Minibinder variants against a 3-hydroxyacyl-CoA dehydrogenase

The target was a 3-hydroxyacyl-CoA dehydrogenase from Herpotrichiellaceae.

Target sequence: MISAGGASGLGLAIVKRFAHEGAHITIADLDVEGGTRVVKDLEAKGLSATFVRCDITDHSSSTGAFEHALRTSPNTSIDVTALIAGVLGEPGSLVDKVLDSQNEKHISPPELRHPALDVNLLGVYNCAYLALWYMKMESNGSARPAQDEKPSKSLIFVSSTVAYTDVGSFADYHASKFGVRGLFRGLRHETPRLNIRTNCLAPYFMRTPMVENALATFSAAGMEPGKGFTFVDTETVVDVAGRFAVDEGLHGRAVAIFPAPEGAVDLKDDEEGLWAGEAFKMMQEKRRALGDMI

Starting binder sequence: SLRDMTPRELARYLRKTGDYMALLFLLMFAQWEQIKEDSADDSPDSPLAKKRRFPVNGGRSENGESLREKIERRRRERQ

In silico complex, binder last:
Amino acid sequence: MISAGGASGLGLAIVKRFAHEGAHITIADLDVEGGTRVVKDLEAKGLSATFVRCDITDHSSSTGAFEHALRTSPNTSIDVTALIAGVLGEPGSLVDKVLDSQNEKHISPPELRHPALDVNLLGVYNCAYLALWYMKMESNGSARPAQDEKPSKSLIFVSSTVAYTDVGSFADYHASKFGVRGLFRGLRHETPRLNIRTNCLAPYFMRTPMVENALATFSAAGMEPGKGFTFVDTETVVDVAGRFAVDEGLHGRAVAIFPAPEGAVDLKDDEEGLWAGEAFKMMQEKRRALGDMI
Amino acid sequence: SLRDMTPRELARYLRKTGDYMALLFLLMFAQWEQIKEDSADDSPDSPLAKKRRFPVNGGRSENGESLREKIERRRRERQ
Repeated sequence: MISAGGASGLGLAIVKRFAHEGAHITIADLDVEGGTRVVKDLEAKGLSATFVRCDITDHSSSTGAFEHALRTSPNTSIDVTALIAGVLGEPGSLVDKVLDSQNEKHISPPELRHPALDVNLLGVYNCAYLALWYMKMESNGSARPAQDEKPSKSLIFVSSTVAYTDVGSFADYHASKFGVRGLFRGLRHETPRLNIRTNCLAPYFMRTPMVENALATFSAAGMEPGKGFTFVDTETVVDVAGRFAVDEGLHGRAVAIFPAPEGAVDLKDDEEGLWAGEAFKMMQEKRRALGDMI
Repeated sequence: SLRDMTPRELARYLRKTGDYMALLFLLMFAQWEQIKEDSADDSPDSPLAKKRRFPVNGGRSENGESLREKIERRRRERQ
């Protein structure tokens, strides 16, 4: 398994589960100190892991990470790729940036930076390409028997519930996660040609140190701590990821993870055309009828 | 001061201080709570409760195979 973004958060949780289950893990992350520490901790438990520095926005860095994963794999094979790396982007809504720049009396607009788009969308797309490339490779290069005799491999996208709803001030983050959903929806029609299953996680908020800081701010603001702020159960997300990896019957699925009691929800993401009106419903039905032609 | 802010006042404060993770969480939580309130009268028939649950199976396949079991089976097949 290779995990892009495996040194912290959701990626770390998935990495720990898969290592505990006996998988060889490659952690591909920018955080060298964090990633190295995680490998050390896993190896101290007798588990199999390695780290490689990876900038998913850089082709050479990402190619090197996938080649490292392939070379260090017990069978010279990458069976699961999880594309988890993501950022929230820079502070300030687009409207706030316009207002702030005019208050500073700039003569012309400063260049807009868009790290959420660069990392969460373009970086993920580049890694999806590389994942398909290196997961297609055979471990020994020998001709294999008929495709139905080989187990499929698994590519896992991580979008977000923000790809299915919206709030103000986060247009770049929404666009990046809608874009990941778009990549997933397109690629799920094609990856079976490579014997690769493709599925998507769309989690709500998990309990993290950053969210703990938010709760402290809310309490200081007089919001009742007992209001019942609920979080996604990390084990539920990890269980869904595990099932995506093992279940040969799971392909093209988008699963949202909400706080209990809702939990894991099958979004059936091909039904999304229905909310756009009858014309898009008819278009979606025609696309399904054409099948392999498109 | 921060004391006794409404959710709207807190959202404005978080925008001004640039605490965007807290702002996103506040806005998404408020939206989620409104959805739950709107669905309360239809609890057994709510869209989320009725027919979209995904069985997590403790991370096992539909046939009950764990990741550990699949890895061990793959190793035997490659021998």

All structures and binding outcomes described here were predicted computationally, and none was measured.

Variant 1. E62H changed a binder loop glutamate whose backbone hydrogen-bonded to target D247, leaving two negative side chains close together. The variant was predicted to bind the target about as well as the starting design. H62 kept the backbone bond, removed the like-charge pairing and added a hydrogen bond to D247, so the repulsion had probably cost little. The starting design remained the best design so far.

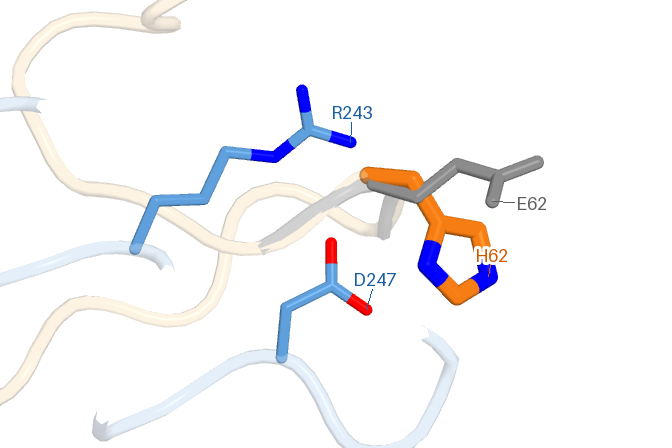
E62H beside target R243 and D247, with the old side chain in gray, the new one in orange and target residues in blue. Throughout, dashed lines are the polar contacts of just the one model drawn; the text goes by what most predictions agree on, which may be fewer bonds.

Variant 2. L27V shortened a leucine in binder helix 2 that rested against target V167. Predicted binding strength seemed level with the best design so far. Valine still reached V167, suggesting that a smaller hydrophobic side chain sufficed here. The mutation was not kept.

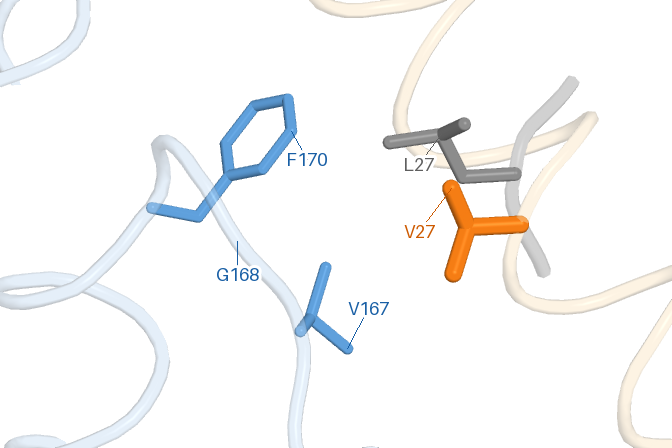
L27V with target V167, G168 and F170.

Variant 3. M5I replaced a binder loop methionine that only grazed target A221. The substitution was neutral for predicted affinity. Isoleucine settled against A221, but contact with so small a side chain probably buried little surface, and some contacts elsewhere were lost. The binder kept M5.

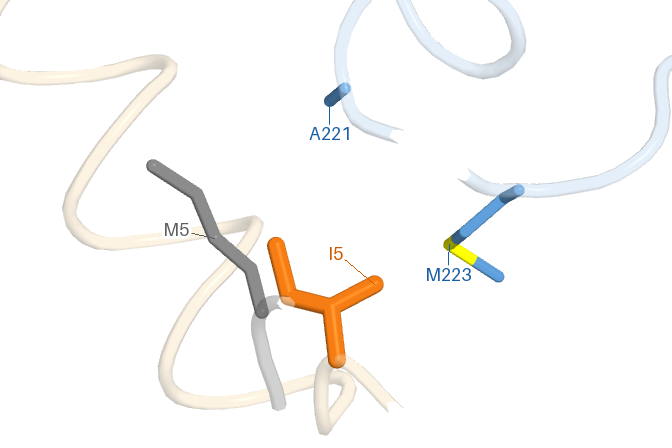
M5I near target A221 and M223.

Variant 4. F29G removed a ring from binder helix 2 that lay against target F229, at a position whose backbone hydrogen-bonded to target Y204. This variant was predicted to bind the target better. Glycine kept the backbone bond and gave up the F229 contact, so the contacts did not explain the gain. Glycine usually destabilizes helices, but removing the ring may have eased crowding. F29G was carried forward.

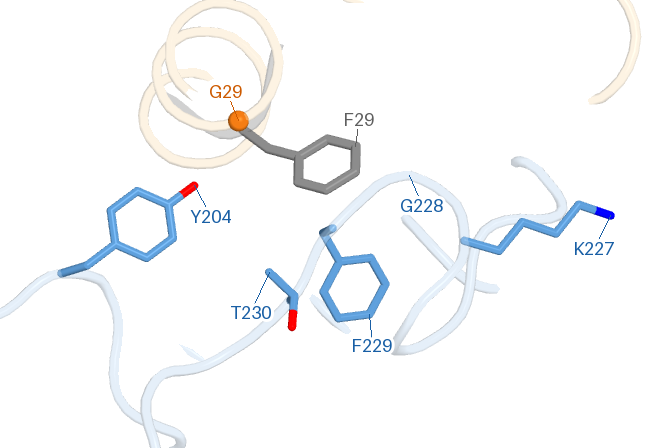
F29G with target Y204, G228 and F229.

Variant 5. K70Y replaced a lysine in binder helix 3 that formed a salt bridge with target E248, touched V246 and hydrogen-bonded to its backbone, and sat near the target's positively charged R197. Computed binding strength appeared to match the best design so far. Tyrosine kept only the packing against V246. Relief from repulsion, along with a new salt bridge from binder R68 to target E21, may have offset the lost polar bonds. The lysine stayed.

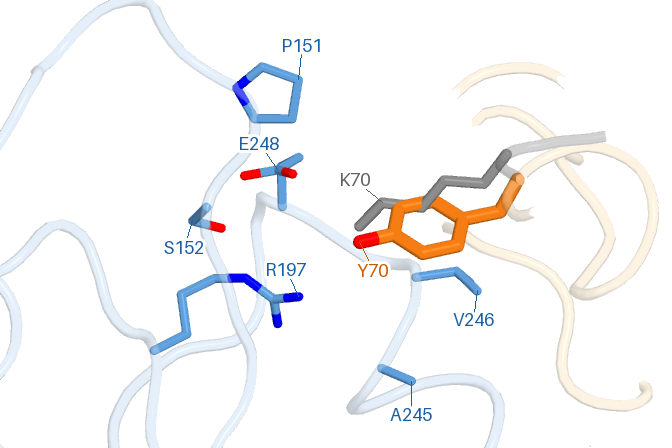
K70Y among target R197, V246 and E248.

Variant 6. F25M changed a ring in binder helix 2 that sat among target Y204, F205, V211, F218, F229, T230 and F231. The substitution enhanced predicted affinity. Methionine kept these contacts except for Y204 and T230, while binder M28 gained packing and a backbone hydrogen bond with Y204. A flexible hydrophobic chain probably fitted this largely aromatic pocket more easily than a rigid ring. F25M joined F29G in the best design so far.

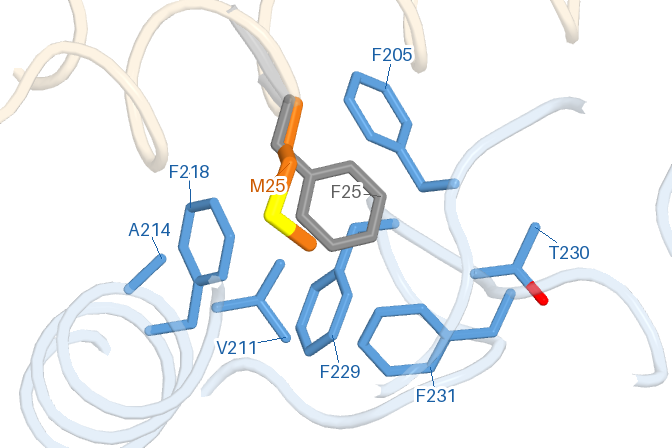
F25M among target F205, V211, F218, F229 and F231.

Variant 7. L26Y put tyrosine in place of a leucine in binder helix 2 that leaned on target F218. The prediction for this variant was weaker binding. Tyrosine still met F218, but neighboring binder M25 lost target F231 and picked up L215 and P225. The larger, more polar ring may have disturbed how the methionine sat in its pocket. The mutation was dropped.

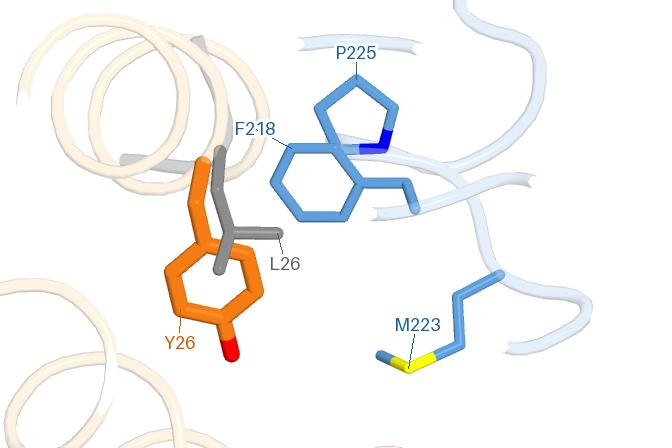
L26Y beside target F218, M223 and P225.

Variant 8. F54I altered a binder loop residue that contacted target V240, R243, L250, V255, A264, V265 and D266, and shared a backbone hydrogen bond with A264. Modelled binding strength was lower than for the best design so far. Isoleucine preserved the bond but reached only V255 and A264. The shorter, branched side chain probably left much of the pocket unfilled, and the binder kept F54.

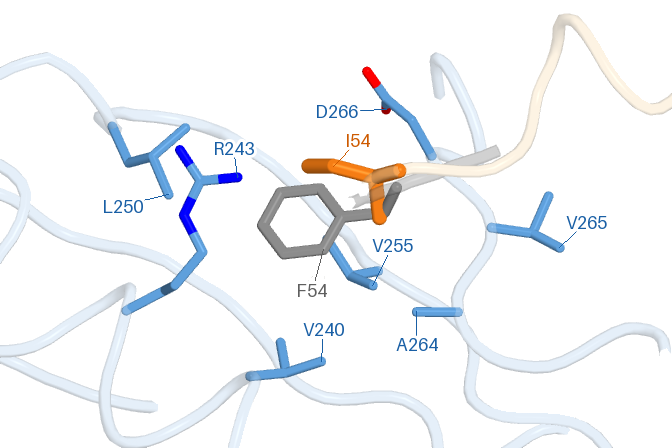
F54I among target V240, R243, L250, V255 and A264.

Variant 9. R52E reversed the charge of a binder loop residue that paired backbones with target D266, hydrogen-bonded to the L267 backbone and touched L267 and K268. The substitution left expected affinity about the same. Glutamate kept the backbone pairing and formed a salt bridge with K268, but lost L267 and lay near the negative D266. These effects plausibly cancelled out, and the mutation was not adopted.

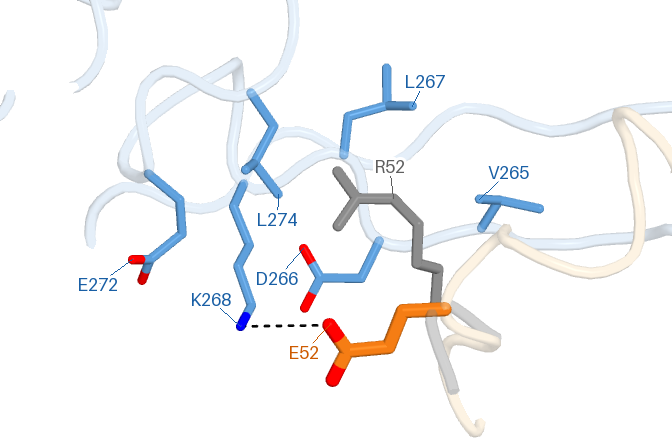
R52E with target D266, L267 and K268.

Variant 10. R3E reversed a charge in the binder's N-terminal loop, where arginine touched target A221. The variant was predicted to bind the target about equally well. Glutamate made the same contact, suggesting that charge mattered little beside this alanine. The arginine was retained.

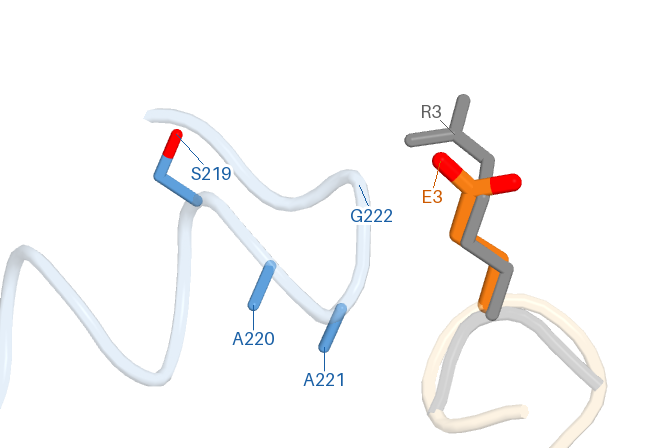
R3E near target A220, A221 and G222.

Variant 11. Y20R replaced a tyrosine at the start of binder helix 2 that lay against target P91, G92 and F170. Predicted binding strength seemed on a par with the best design so far. Arginine kept F170, shifted to target L88, G89 and E90, hydrogen-bonded to the L88, E90 and S169 backbones, and formed a salt bridge with D172. The cost of ordering and desolvating arginine may have absorbed the benefit of these bonds. The binder kept Y20.

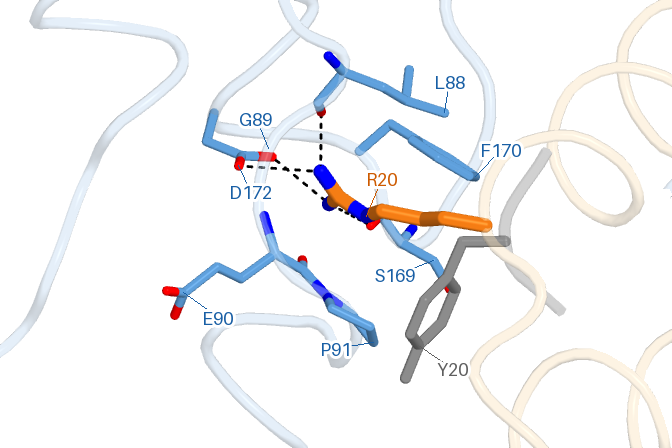
Y20R with target L88, E90, S169, F170 and D172.

Variant 12. K51M changed a binder loop lysine that had no consistent contact with the target. The substitution raised predicted affinity. Methionine lay against target F258 and V265, although binder L48 lost F258 and binder R60 lost a backbone bond to target R243. An uncharged chain probably covered this hydrophobic patch more readily than lysine could. K51M was carried forward with F25M and F29G.

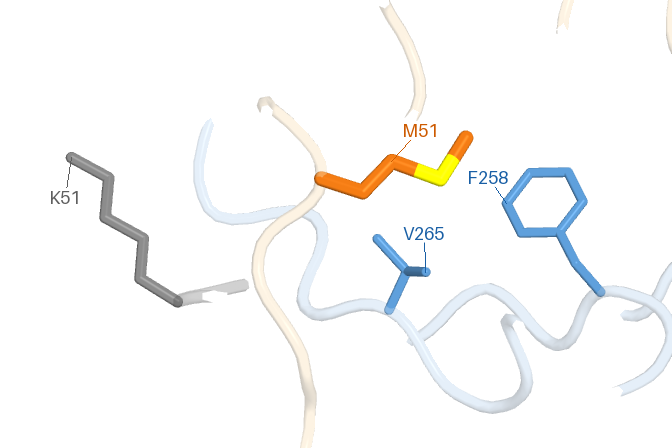
K51M beside target F258 and V265, with the old binder laid onto the new pose.

Variant 13. S66H enlarged a binder loop serine, just before helix 3, that only brushed target E21 and V246. This variant was expected to bind the target less well. Histidine touched E21 and hydrogen-bonded to it, so the contacts did not account for the decline. Serine often caps the start of a helix, and that role may have been lost. The mutation was set aside.

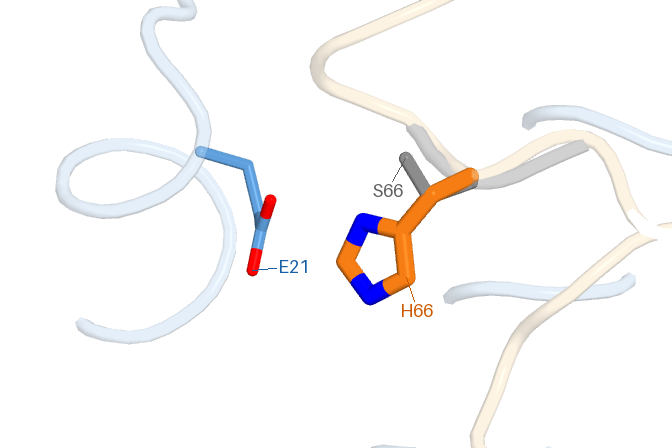
S66H next to target E21.

Variant 14. L14M replaced a leucine in binder helix 1 that made only glancing contact with target T217. Computed binding strength was level with the best design so far. Methionine reached target F218, and binder L10 gained contact with target A221. Helix 2 already covered part of F218, so the extra packing may have added little. The leucine stayed.

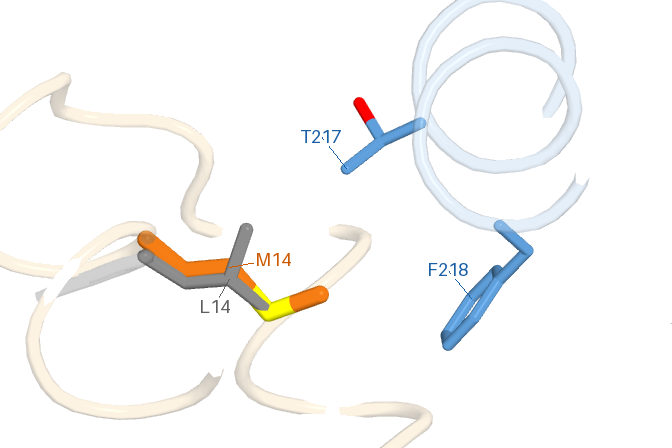
L14M near target T217 and F218.

Variant 15. L23I swapped a leucine in binder helix 2, resting on target F170, for its isomer. The substitution reduced predicted affinity. Isoleucine still touched F170, and the small contact changes elsewhere offered no clear explanation. Branching next to the backbone may have suited the helix, or the fit against the ring, less well. The binder kept L23.

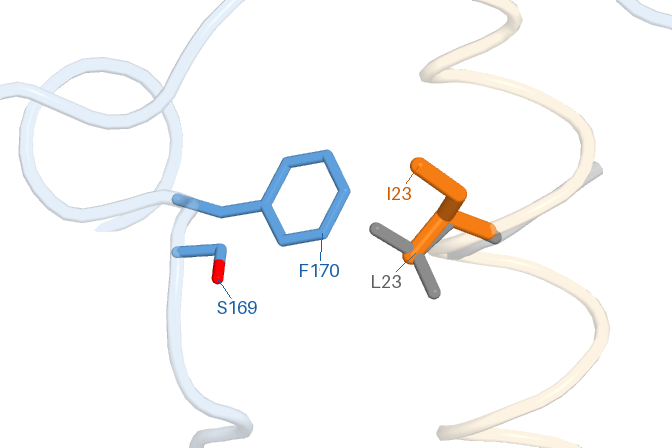
L23I beside target S169 and F170.

Variant 16. K70Y returned, now in a binder that also carried F25M and K51M, with the helix 3 lysine still engaging target V246 and E248 close to R197. The variant was predicted to bind about as well as the best design so far. Tyrosine touched target P151 and V246 but lost the lysine's polar bonds, while binder R68 again bridged to target E21. As before, gains and losses probably balanced, and the mutation was not kept.

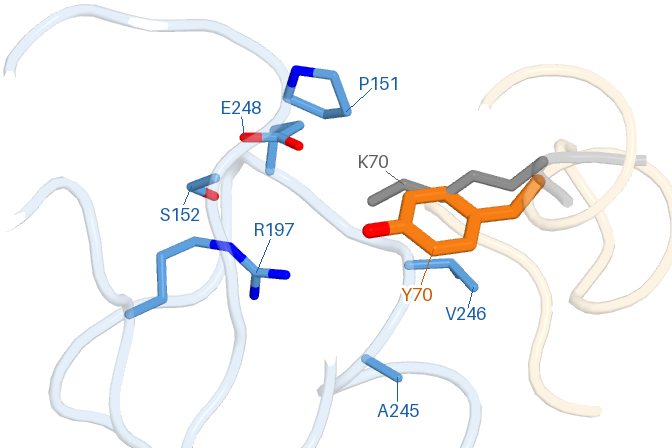
K70Y with target P151, R197, V246 and E248.

Variant 17. G58R added a long, positive side chain at a binder loop glycine that scarcely reached target R17 and D239. Predicted binding strength seemed unchanged from the best design so far. Arginine also met both residues only lightly and formed no salt bridge, probably remaining mostly in solvent. The glycine was retained.

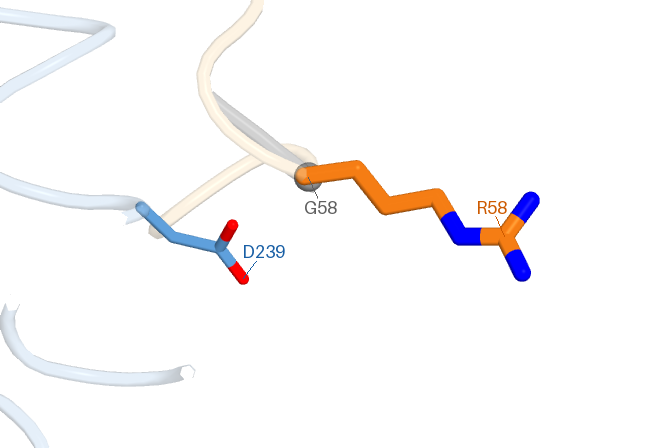
G58R near target D239.

The best design overall carried F25M, F29G and K51M. It was predicted to bind far better than the starting design, and its interface was modelled with confidence.

Final binder sequence: SLRDMTPRELARYLRKTGDYMALLMLLMGAQWEQIKEDSADDSPDSPLAKMRRFPVNGGRSENGESLREKIERRRRERQ

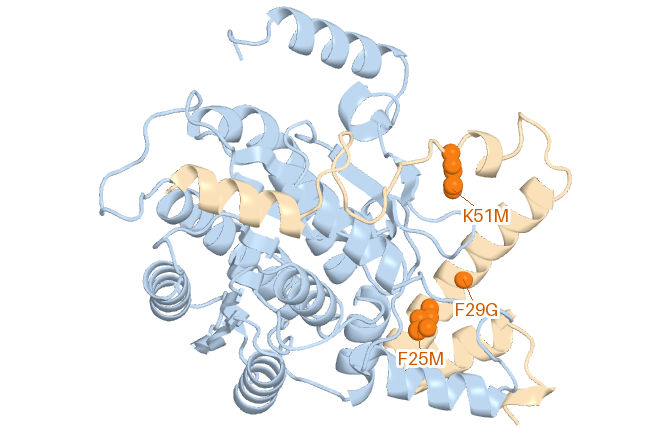
The whole final complex, with the target in pale blue, the binder in pale orange and side chains that differ from the start as orange spheres.

The predictions favored a closely fitted hydrophobic face on binder helix 2, set against target F170, Y204, F205, F218 and F229. On that face they preferred leucine at 23 and 26, flexible methionine at 25, and glycine over phenylalanine at 29. In the binder's long loop, they favored methionine at 51 to cover target F258 and V265, and phenylalanine at 54 to fill the pocket lined by target V240, L250 and V255.

They argued against isoleucine at binder positions 23 and 54, the aromatic rings tried at 25, 26 and 29, and histidine at 66. Charge changes at binder positions 3, 20, 52, 58, 62 and 70 made little predicted difference, even when they added hydrogen bonds or salt bridges. Among these variants, the predictions rewarded hydrophobic fit more than additional polar contacts.